Antibody Edits Against a DUF1150 Family Protein

A leucine in one strand of the target, a DUF1150 family protein from Paracoccaceae, meets the starting antibody Fv through both side-chain packing and backbone hydrogen bonding. All structures and binding changes here come from computation, not experiment.

Target: MANYPYMTPGDDRQIAYVRRVDPETLPVEIRDQTRGMAEIYSINGADGQVLALVDDREKAFIVARMNEMQPVSVH

Starting Fv: VH: EVQLQESGPGLVKPSETLSLTCTVSGDLSSKPDWNWIRQPPGRALEWMGYISYNGLTVYSLSLRSRITISRDTSKNQYSLRLSSVTAADTAMYYCALTPHESDKEYYWGQGTTVTVSS VL: DIVLTQSPSSLSASVGDRVTITCRASESVLAVIPIYLHWFQQKPGKAPKLLIYLPGSRASGVPSRFSGSGSGTDFTLTISSLQPEDFATYYCQQYVMYKITFGQGTKLEIK

In silico complex, binder last:
């Protein structure tokens, strides 16, 4: 049985992983868009794909729920 | 390489259900999402929804009350059902596979025209 | 919902011209930053073809005269020297929160 998180049985697409992002880890085209923001949060799928970026943790949770996903914080 | 072919009735009566099937062949190891996309005559492309490799469905908000996408893994086929159609649903309908992660390739069917008319 | 607005909706140009098409992603009330923006070319009666994925990467086999760039919510597709085969309709497309949105299209015609 595979032990890879985004391949587990269940509804992987219904959980959204909210992570604080270091802007230096973003592609340069996206990093420029984050200038002037105090904080950057990513909303991520189970496979690690970045689904969206927002400038506030509470906004990340709201966006996830508006899209019918359950947000969880990860560090 | 992957090939997709749409099939189904070209004419549907108003208030009835539009039903299409997409037959897929080729290498699916990339685990793509299985999409339906439509284009009304002379108008823009409209994404309708997809079913994922794992069978999860995602629908556009404007269509989600009328749309069902399902997959038959034993036949490498997936289908679209769109209920309560009107003339506004007249369009070219495409099936398409889109990348799941690192796969950059997009595969489109040839498209099939569906006309909603009495 | 995110709305993609393309500008212009249509234009006429001559072979050899430099053409720029823009795509603006609406800001949501929650200031979501769009990160996946693609460009497609579609000729009449044909399925779309991917030209640019992410703001600036050319798809396999796409000529170097096509380039994409993006800043904030504004993204551009540039054709540096227009060729006869480039007369088509161009669409931008965004992927956010597993959902896909297309712009309304830009029709590029021979002058």
């Amino acid at each position: 049985m595979a032990n890879y998180p985004y391949m587990t049985p269940g509804d992987d697409r219904q959980i959204a992983y909210v992570r604080r992002v270091d802007p230096e880890t973003l592609p340069v085209e996206i990093r420029d868009q984050t200038r002037g923001m105090a904080e950057i949060y990513s909303i991520n799928g189970a496979d690690g794909q970045v689904l969206a970026l927002v400038d506030d943790r509470e906004k990340a949770f709201i966006v996830a729920r508006m899209n019918e996903m359950q947000p969880v914080s990860v560090h | 390489e992957v090939q997709l072919q749409e099939s189904g009735p070209g004419l549907v009566k108003p208030s009835e259900t539009l039903s299409l099937t997409c037959t897929v062949s080729g290498d699916l190891s990339s685990k793509p999402d299985w999409n339906w996309i439509r284009q009304p005559p002379g108008r823009a492309l409209e994404w309708m929804g997809y079913i994922s490799y794992n069978g999860l469905t995602v629908y556009s908000l404007s269509l989600r009350s009328r749309i069902t996408i399902s997959r038959d893994t034993s036949k490498n086929q997936y289908s679209l059902r769109l209920s309560s159609v009107t003339a506004a649903d007249t369009a070219m309908y495409y099936c398409a596979l889109t990348p799941h992660e690192s796969d950059k390739e997009y595969y489109w069917g040839q498209g099939t025209t569906v006309t909603v008319s009495s | 919902d995110i709305v993609l607005t393309q500008s212009p909706s249509s234009l006429s140009a001559s072979v050899g011209d430099r053409v720029t098409i823009t795509c603006r992603a609406s800001e949501s009330v929650l200031a979501v930053i769009p990160i996946y923006l693609h460009w497609f070319q579609q000729k009449p009666g044909k399925a779309p073809k991917l030209l640019i994925y992410l703001p600036g990467s050319r798809a396999s086999g796409v000529p170097s005269r096509f380039s994409g760039s993006g800043s904030g919510t504004d993204f551009t597709l540039t054709i540096s020297s227009l060729q006869p085969e480039d007369f088509a309709t161009y669409y931008c497309q965004q992927y956010v929160m597993y959902k896909i949105t297309f712009g309304q299209g830009t029709k590029l015609e021979i002058k």

Numbering is sequential along each chain. Light-chain CDR-L1 and CDR-L3 lie along the target's strands and neighboring helices, while the heavy chain reaches target R13 and E68. Each variant is built on and compared with the reference, the best design so far, which changes only when a variant improves on it.

What does heavy-chain S52T do in CDR-H2?

Prediction: Binding strengthens, and the edit is kept. Threonine adds a methyl group but, like serine, only grazes target R13. New contacts appear elsewhere, between light-chain E27 and target V63 and between the light-chain framework and target Q33, so any benefit seems indirect.

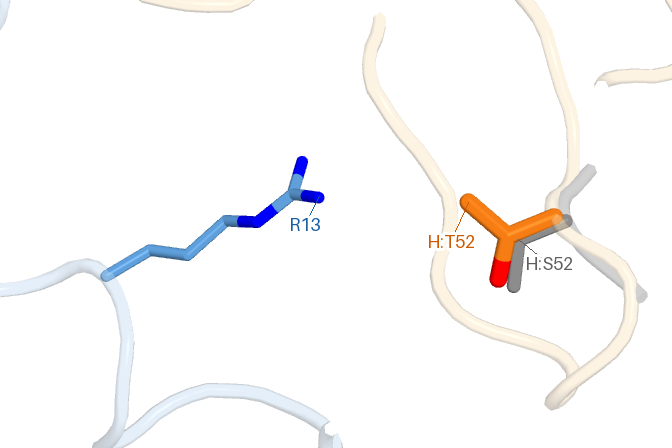
Heavy-chain S52T near target R13, with the old binder laid onto the new pose, the old side chain gray, the new one orange and target residues blue. Only one of the repeated predictions is pictured each time, with dashes for its possible hydrogen bonds; the discussion ignores those that don't recur across predictions.

How does light-chain L30K+Y36F+P55I fare?

Prediction: The modelled interaction gets stronger, and all three edits join the reference. In CDR-L1, K30 gives up leucine's contacts with target K59 and I62, while F36 rests against target V50, which the tyrosine did not steadily reach in the preceding reference. CDR-L2 I55 meets target Q33, as proline did. The binder repositions, bringing light-chain I33 against target V54 and D55. Phenylalanine suits a nonpolar valine, but no edit can be credited alone.

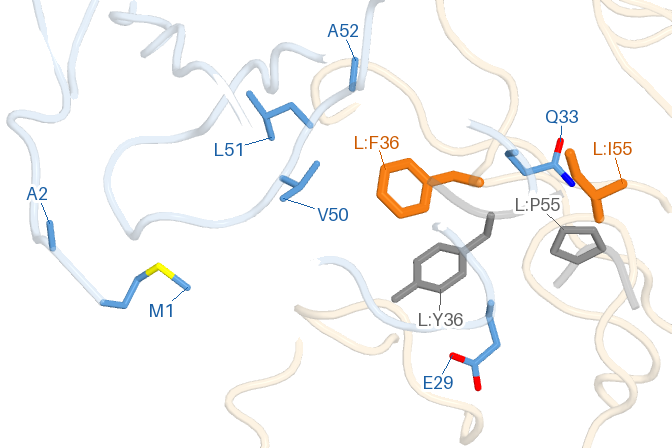
Light-chain Y36F+P55I with target E29, Q33, V50, L51 and A52.

What follows from light-chain Y98V in CDR-L3?

Prediction: Binding is much weaker. Tyrosine lies against target L51 and M69, whereas valine reaches only L51. Light-chain Y95 also loses target L51, and light-chain I33 loses target D55. Valine is probably too short to span this patch.

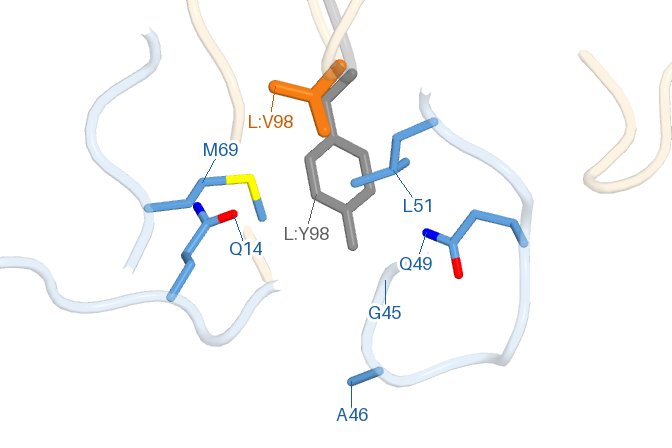
Light-chain Y98V with target Q49, L51 and M69.

What about heavy-chain L56V with light-chain L54P+Y98I?

Prediction: Affinity decreases sharply. Heavy-chain position 56 trades target Q14 for R13. Light-chain P54 loses leucine's hold on target E29 and I30, and light-chain I98 touches target R13 and M69 but not L51. The Fv settles differently, gaining heavy-chain polar bonds to target R13 that apparently cannot offset the lost light-chain packing.

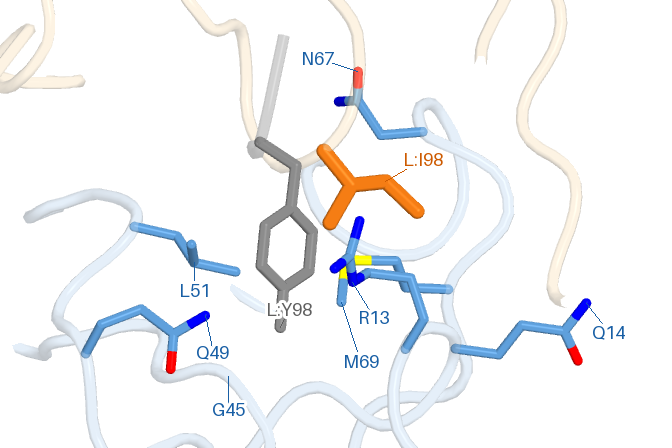
Light-chain Y98I with target R13, L51 and M69.

How does heavy-chain N54A with light-chain Y98R compare?

Prediction: Binding is about the same, so the reference stands. In CDR-H2, alanine drops asparagine's hydrogen bond to target Y6. Light-chain R98 loses target M69 but keeps L51, adding a salt bridge to target D47 and a hydrogen bond to target Q49. Arginine's long stem and charged tip may replace packing with polar bonds.

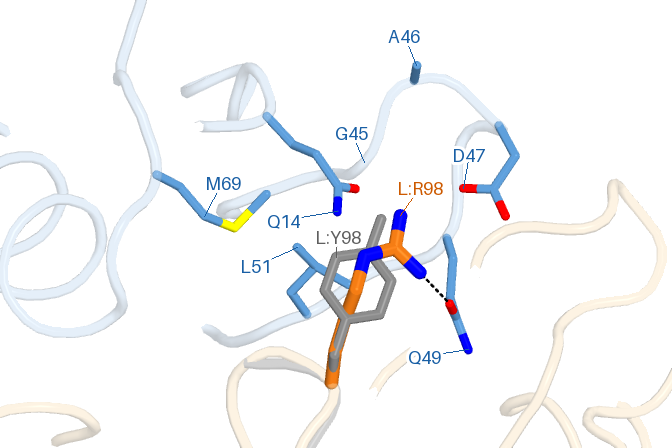
Light-chain Y98R with target D47, Q49, L51 and M69.

What happens with heavy-chain N54F and light-chain F36Y+Y98F?

Prediction: The effect is strongly negative. Heavy-chain F54 exchanges the hydrogen bond for packing against target Y6 and D47. Light-chain Y36 lets go of target V50, and light-chain I35 and L54 lose target I30. Light-chain F98 keeps target L51 and M69, so the cost of removing its hydroxyl, if any, is unclear.

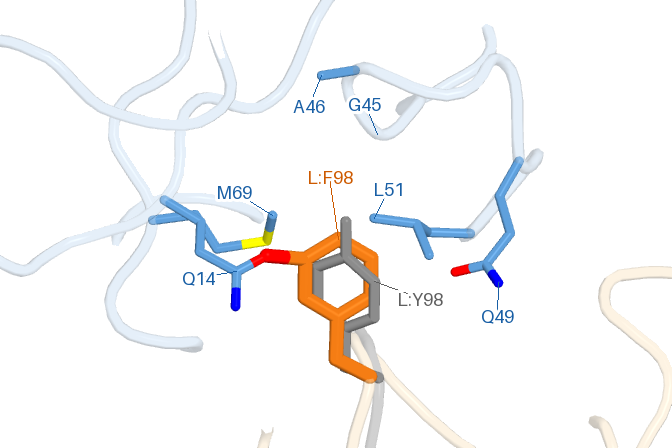
Light-chain Y98F with target Q49, L51 and M69.

What is the effect of light-chain P34A+I55L?

Prediction: The pair weakens binding. CDR-L1 position 34 still only brushes target Q33, and light-chain L55 meets that glutamine as isoleucine did. Light-chain I33 loses target D55. Removing proline may loosen the loop, but the contacts explain little.

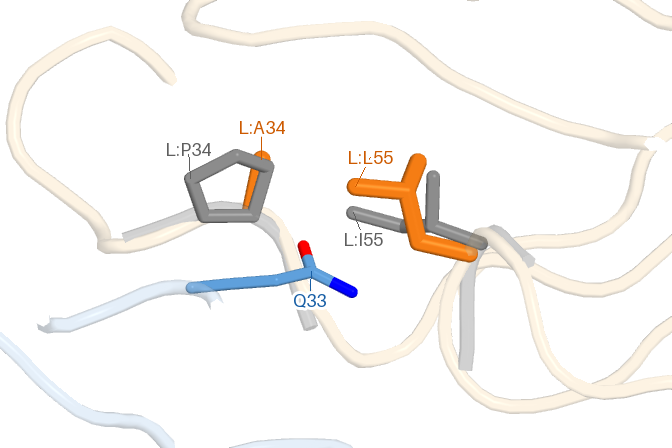
Light-chain P34A+I55L beside target Q33.

How does CDR-L1 respond to light-chain V32I+I33F?

Prediction: The modelled interaction gets much weaker. Light-chain I32 keeps target V63 but loses V54. Light-chain I33 nestles among target Q33, T34, M37, I40, L53, V54 and D55, whereas phenylalanine retains only M37 and L53, including the backbone bond to L53. A flat ring likely fits here less well than a branched chain, though either edit may contribute.

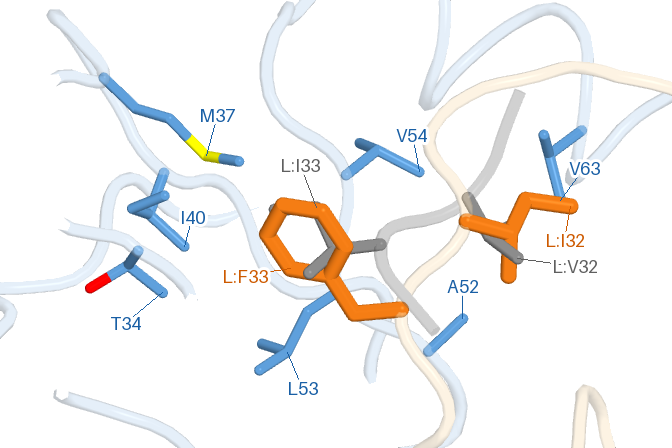
Light-chain V32I+I33F with target T34, M37, I40, L53, V54 and V63.

What does heavy-chain N54A do alone?

Prediction: Affinity is essentially unchanged, and the edit is not kept. The hydrogen bond to target Y6 disappears, alanine skims target D47, and heavy-chain L56 gains target R13. That bond seems dispensable, which suggests light-chain Y98R was also roughly neutral in the earlier pairing.

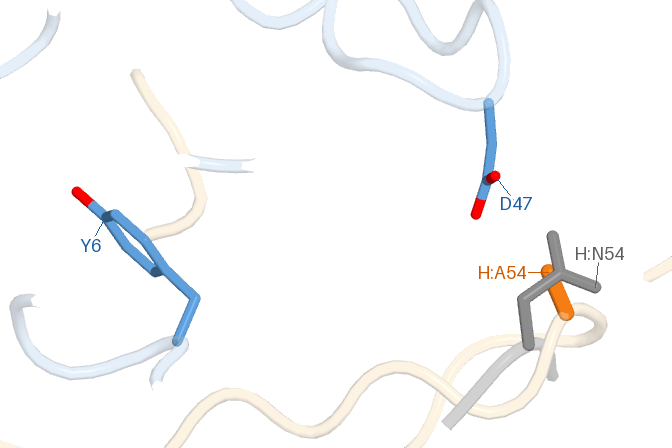
Heavy-chain N54A with target Y6 and D47.

Where does light-chain S57F+V96I lead?

Prediction: Binding weakens greatly. CDR-L2 F57 presses against target E29, which serine hardly reached, while light-chain L54 loses target E29 and I30. CDR-L3 I96, like valine, has only marginal contact with target L51 and A52. A bulky ring beside glutamate may displace more useful packing, though the edits are not separated.

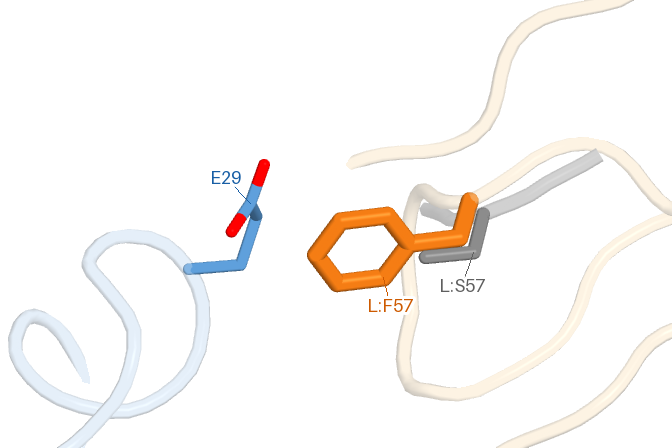
Light-chain S57F near target E29, with the old binder laid onto the new pose.

What comes of light-chain Y53T+I55E+M97R?

Prediction: Binding is far weaker, and the variant cannot be placed reliably, so its contacts are unknown. In the reference, light-chain framework Y53 grazes target E29 and light-chain I55 meets target Q33. CDR-L3 M97 sits among target I43, L51, A52, V63 and N67, with a backbone bond to L51. Burying a charge in that mostly nonpolar pocket is a plausible, unproven cause.

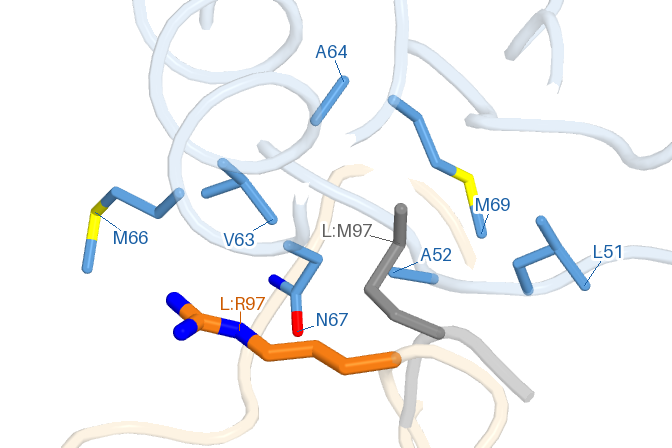
Light-chain M97R with target L51, A52, V63 and N67, the variant laid onto the earlier design's pose.

How does light-chain F36P+Y53L+Y95K turn out?

Prediction: Affinity decreases. Light-chain P36 loses target V50, and light-chain L53 makes no lasting contact. CDR-L3 K95 swaps tyrosine's packing against target L51 for a hydrogen bond to target Q49. Light-chain contacts with target I30 and Q33 also slip. Losing aromatic cover over the strand may outweigh the new bond.

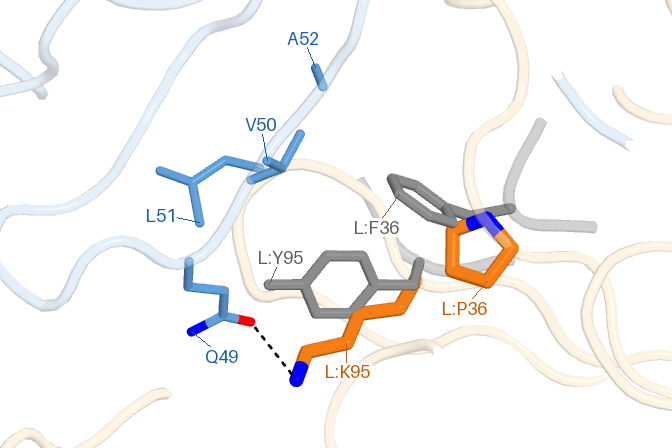
Light-chain F36P+Y95K with target Q49, V50, L51 and A52.

What does light-chain Y98N do?

Prediction: The effect is large and negative. Asparagine keeps target L51 but misses M69, and light-chain Y95 again loses target L51. With valine giving a similar picture, reach seems to matter more than polarity here. Arginine also misses target M69 but is long enough to find other partners.

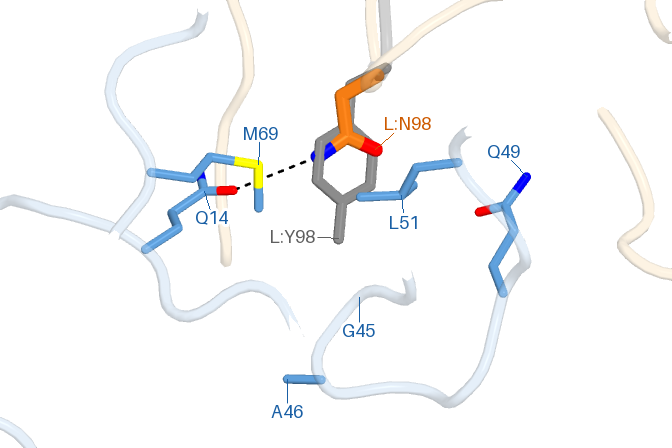
Light-chain Y98N with target Q49, L51 and M69.

What about light-chain V32L+I33T+I35A?

Prediction: The modelled interaction gets far weaker, with no dependable bound arrangement. In the reference, these CDR-L1 residues together cover target I30, M37, I40, L53, V54 and V63. Threonine and alanine offer less nonpolar surface than isoleucine, probably leaving this patch underfilled, although individual contributions are unknown.

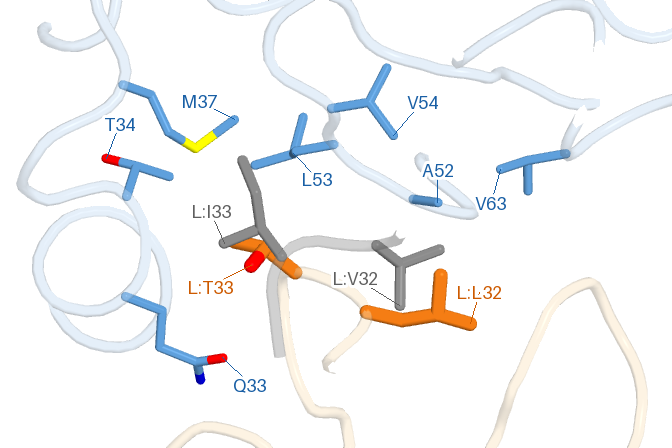
Light-chain V32L+I33T with target M37, L53, V54 and V63.

How does light-chain A31G+V96F compare?

Prediction: Binding is stronger, and both edits are kept. Light-chain A31 only skirted the target, whereas G31 forms a backbone hydrogen bond with target D55, perhaps helped by glycine's flexibility. Light-chain F96 rests against target A52 and V63, plausibly filling space that valine left open. Light-chain V29 gains target V63 and M66 as light-chain V32 releases V63. Either edit, or both, may be responsible.

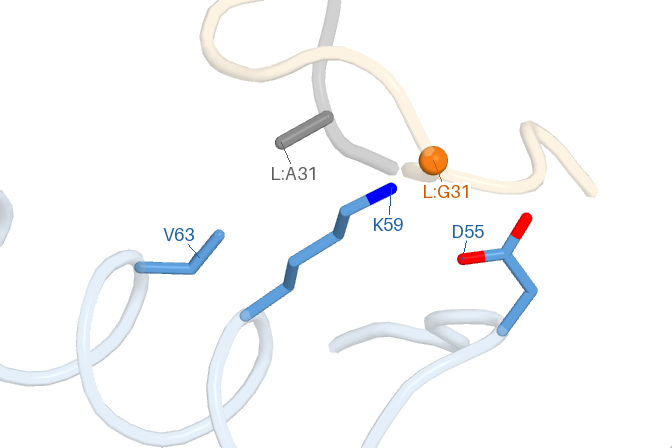
Light-chain A31G with target D55, K59 and V63.

What follows from light-chain K30P+G31D+I35T?

Prediction: Binding weakens. Light-chain P30 gains target V63, but light-chain D31 loses the backbone bond to target D55. Light-chain T35 keeps target I30 and trades L53 for Q33, while light-chain V29 loses target M66. A stiffer loop and a more polar position 35 could both contribute.

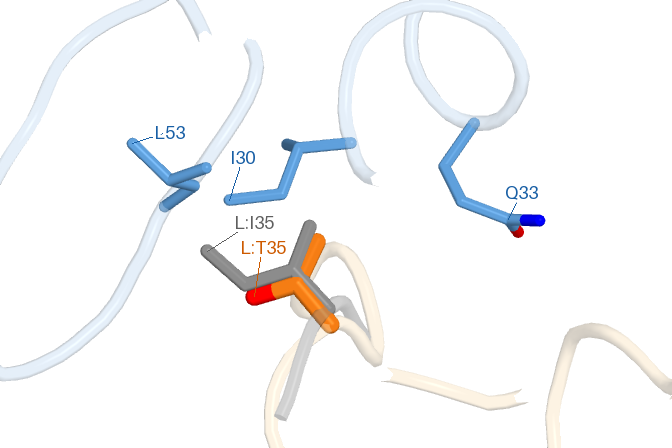
Light-chain I35T with target I30, Q33 and L53.

The best design overall carries heavy-chain S52T and light-chain L30K+A31G+Y36F+P55I+V96F. Its interface is modelled with confidence, and its predicted binding is much stronger than the starting design's.

Final Fv: VH: EVQLQESGPGLVKPSETLSLTCTVSGDLSSKPDWNWIRQPPGRALEWMGYITYNGLTVYSLSLRSRITISRDTSKNQYSLRLSSVTAADTAMYYCALTPHESDKEYYWGQGTTVTVSS VL: DIVLTQSPSSLSASVGDRVTITCRASESVKGVIPIFLHWFQQKPGKAPKLLIYLIGSRASGVPSRFSGSGSGTDFTLTISSLQPEDFATYYCQQYFMYKITFGQGTKLEIK

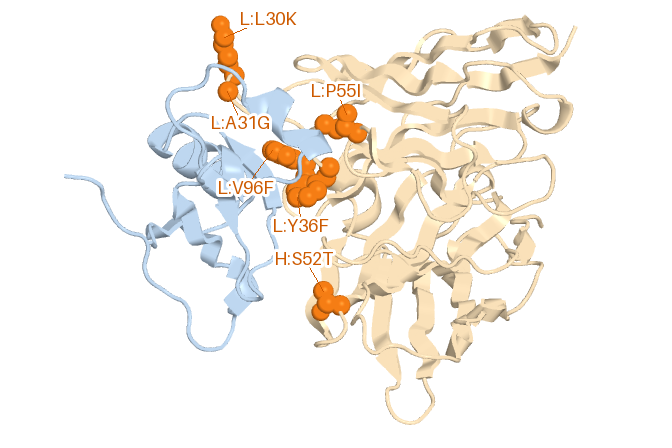
The final complex, with the target pale blue, the binder pale orange and side chains that differ from the start as orange spheres.

Against this target, the predictions favor nonpolar light-chain side chains around backbone hydrogen bonds to target L51, L53 and D55. In CDR-L1, that means branched I33 and I35 over target I30, M37, I40 and L53, flexible G31 beside target D55, and aromatic F36 against target V50. In CDR-L3, it means aromatic Y95 and F96, M97 in the pocket around target I43, L51 and V63, and a long residue at 98, either tyrosine spanning target L51 and M69 or possibly arginine reaching target D47. CDR-L2 adds L54 against target I30, I55 against target Q33 and small, polar S57 beside target E29. The heavy chain keeps threonine at 52 and tolerates alanine at 54.

The predictions argue most directly against short side chains at light-chain 98. Less certainly, because those edits came in groups, they disfavor rings at light-chain 33 or 57, charge at 97, proline at 34's neighbor 36 or at 54, and smaller or polar replacements for the CDR-L1 isoleucines.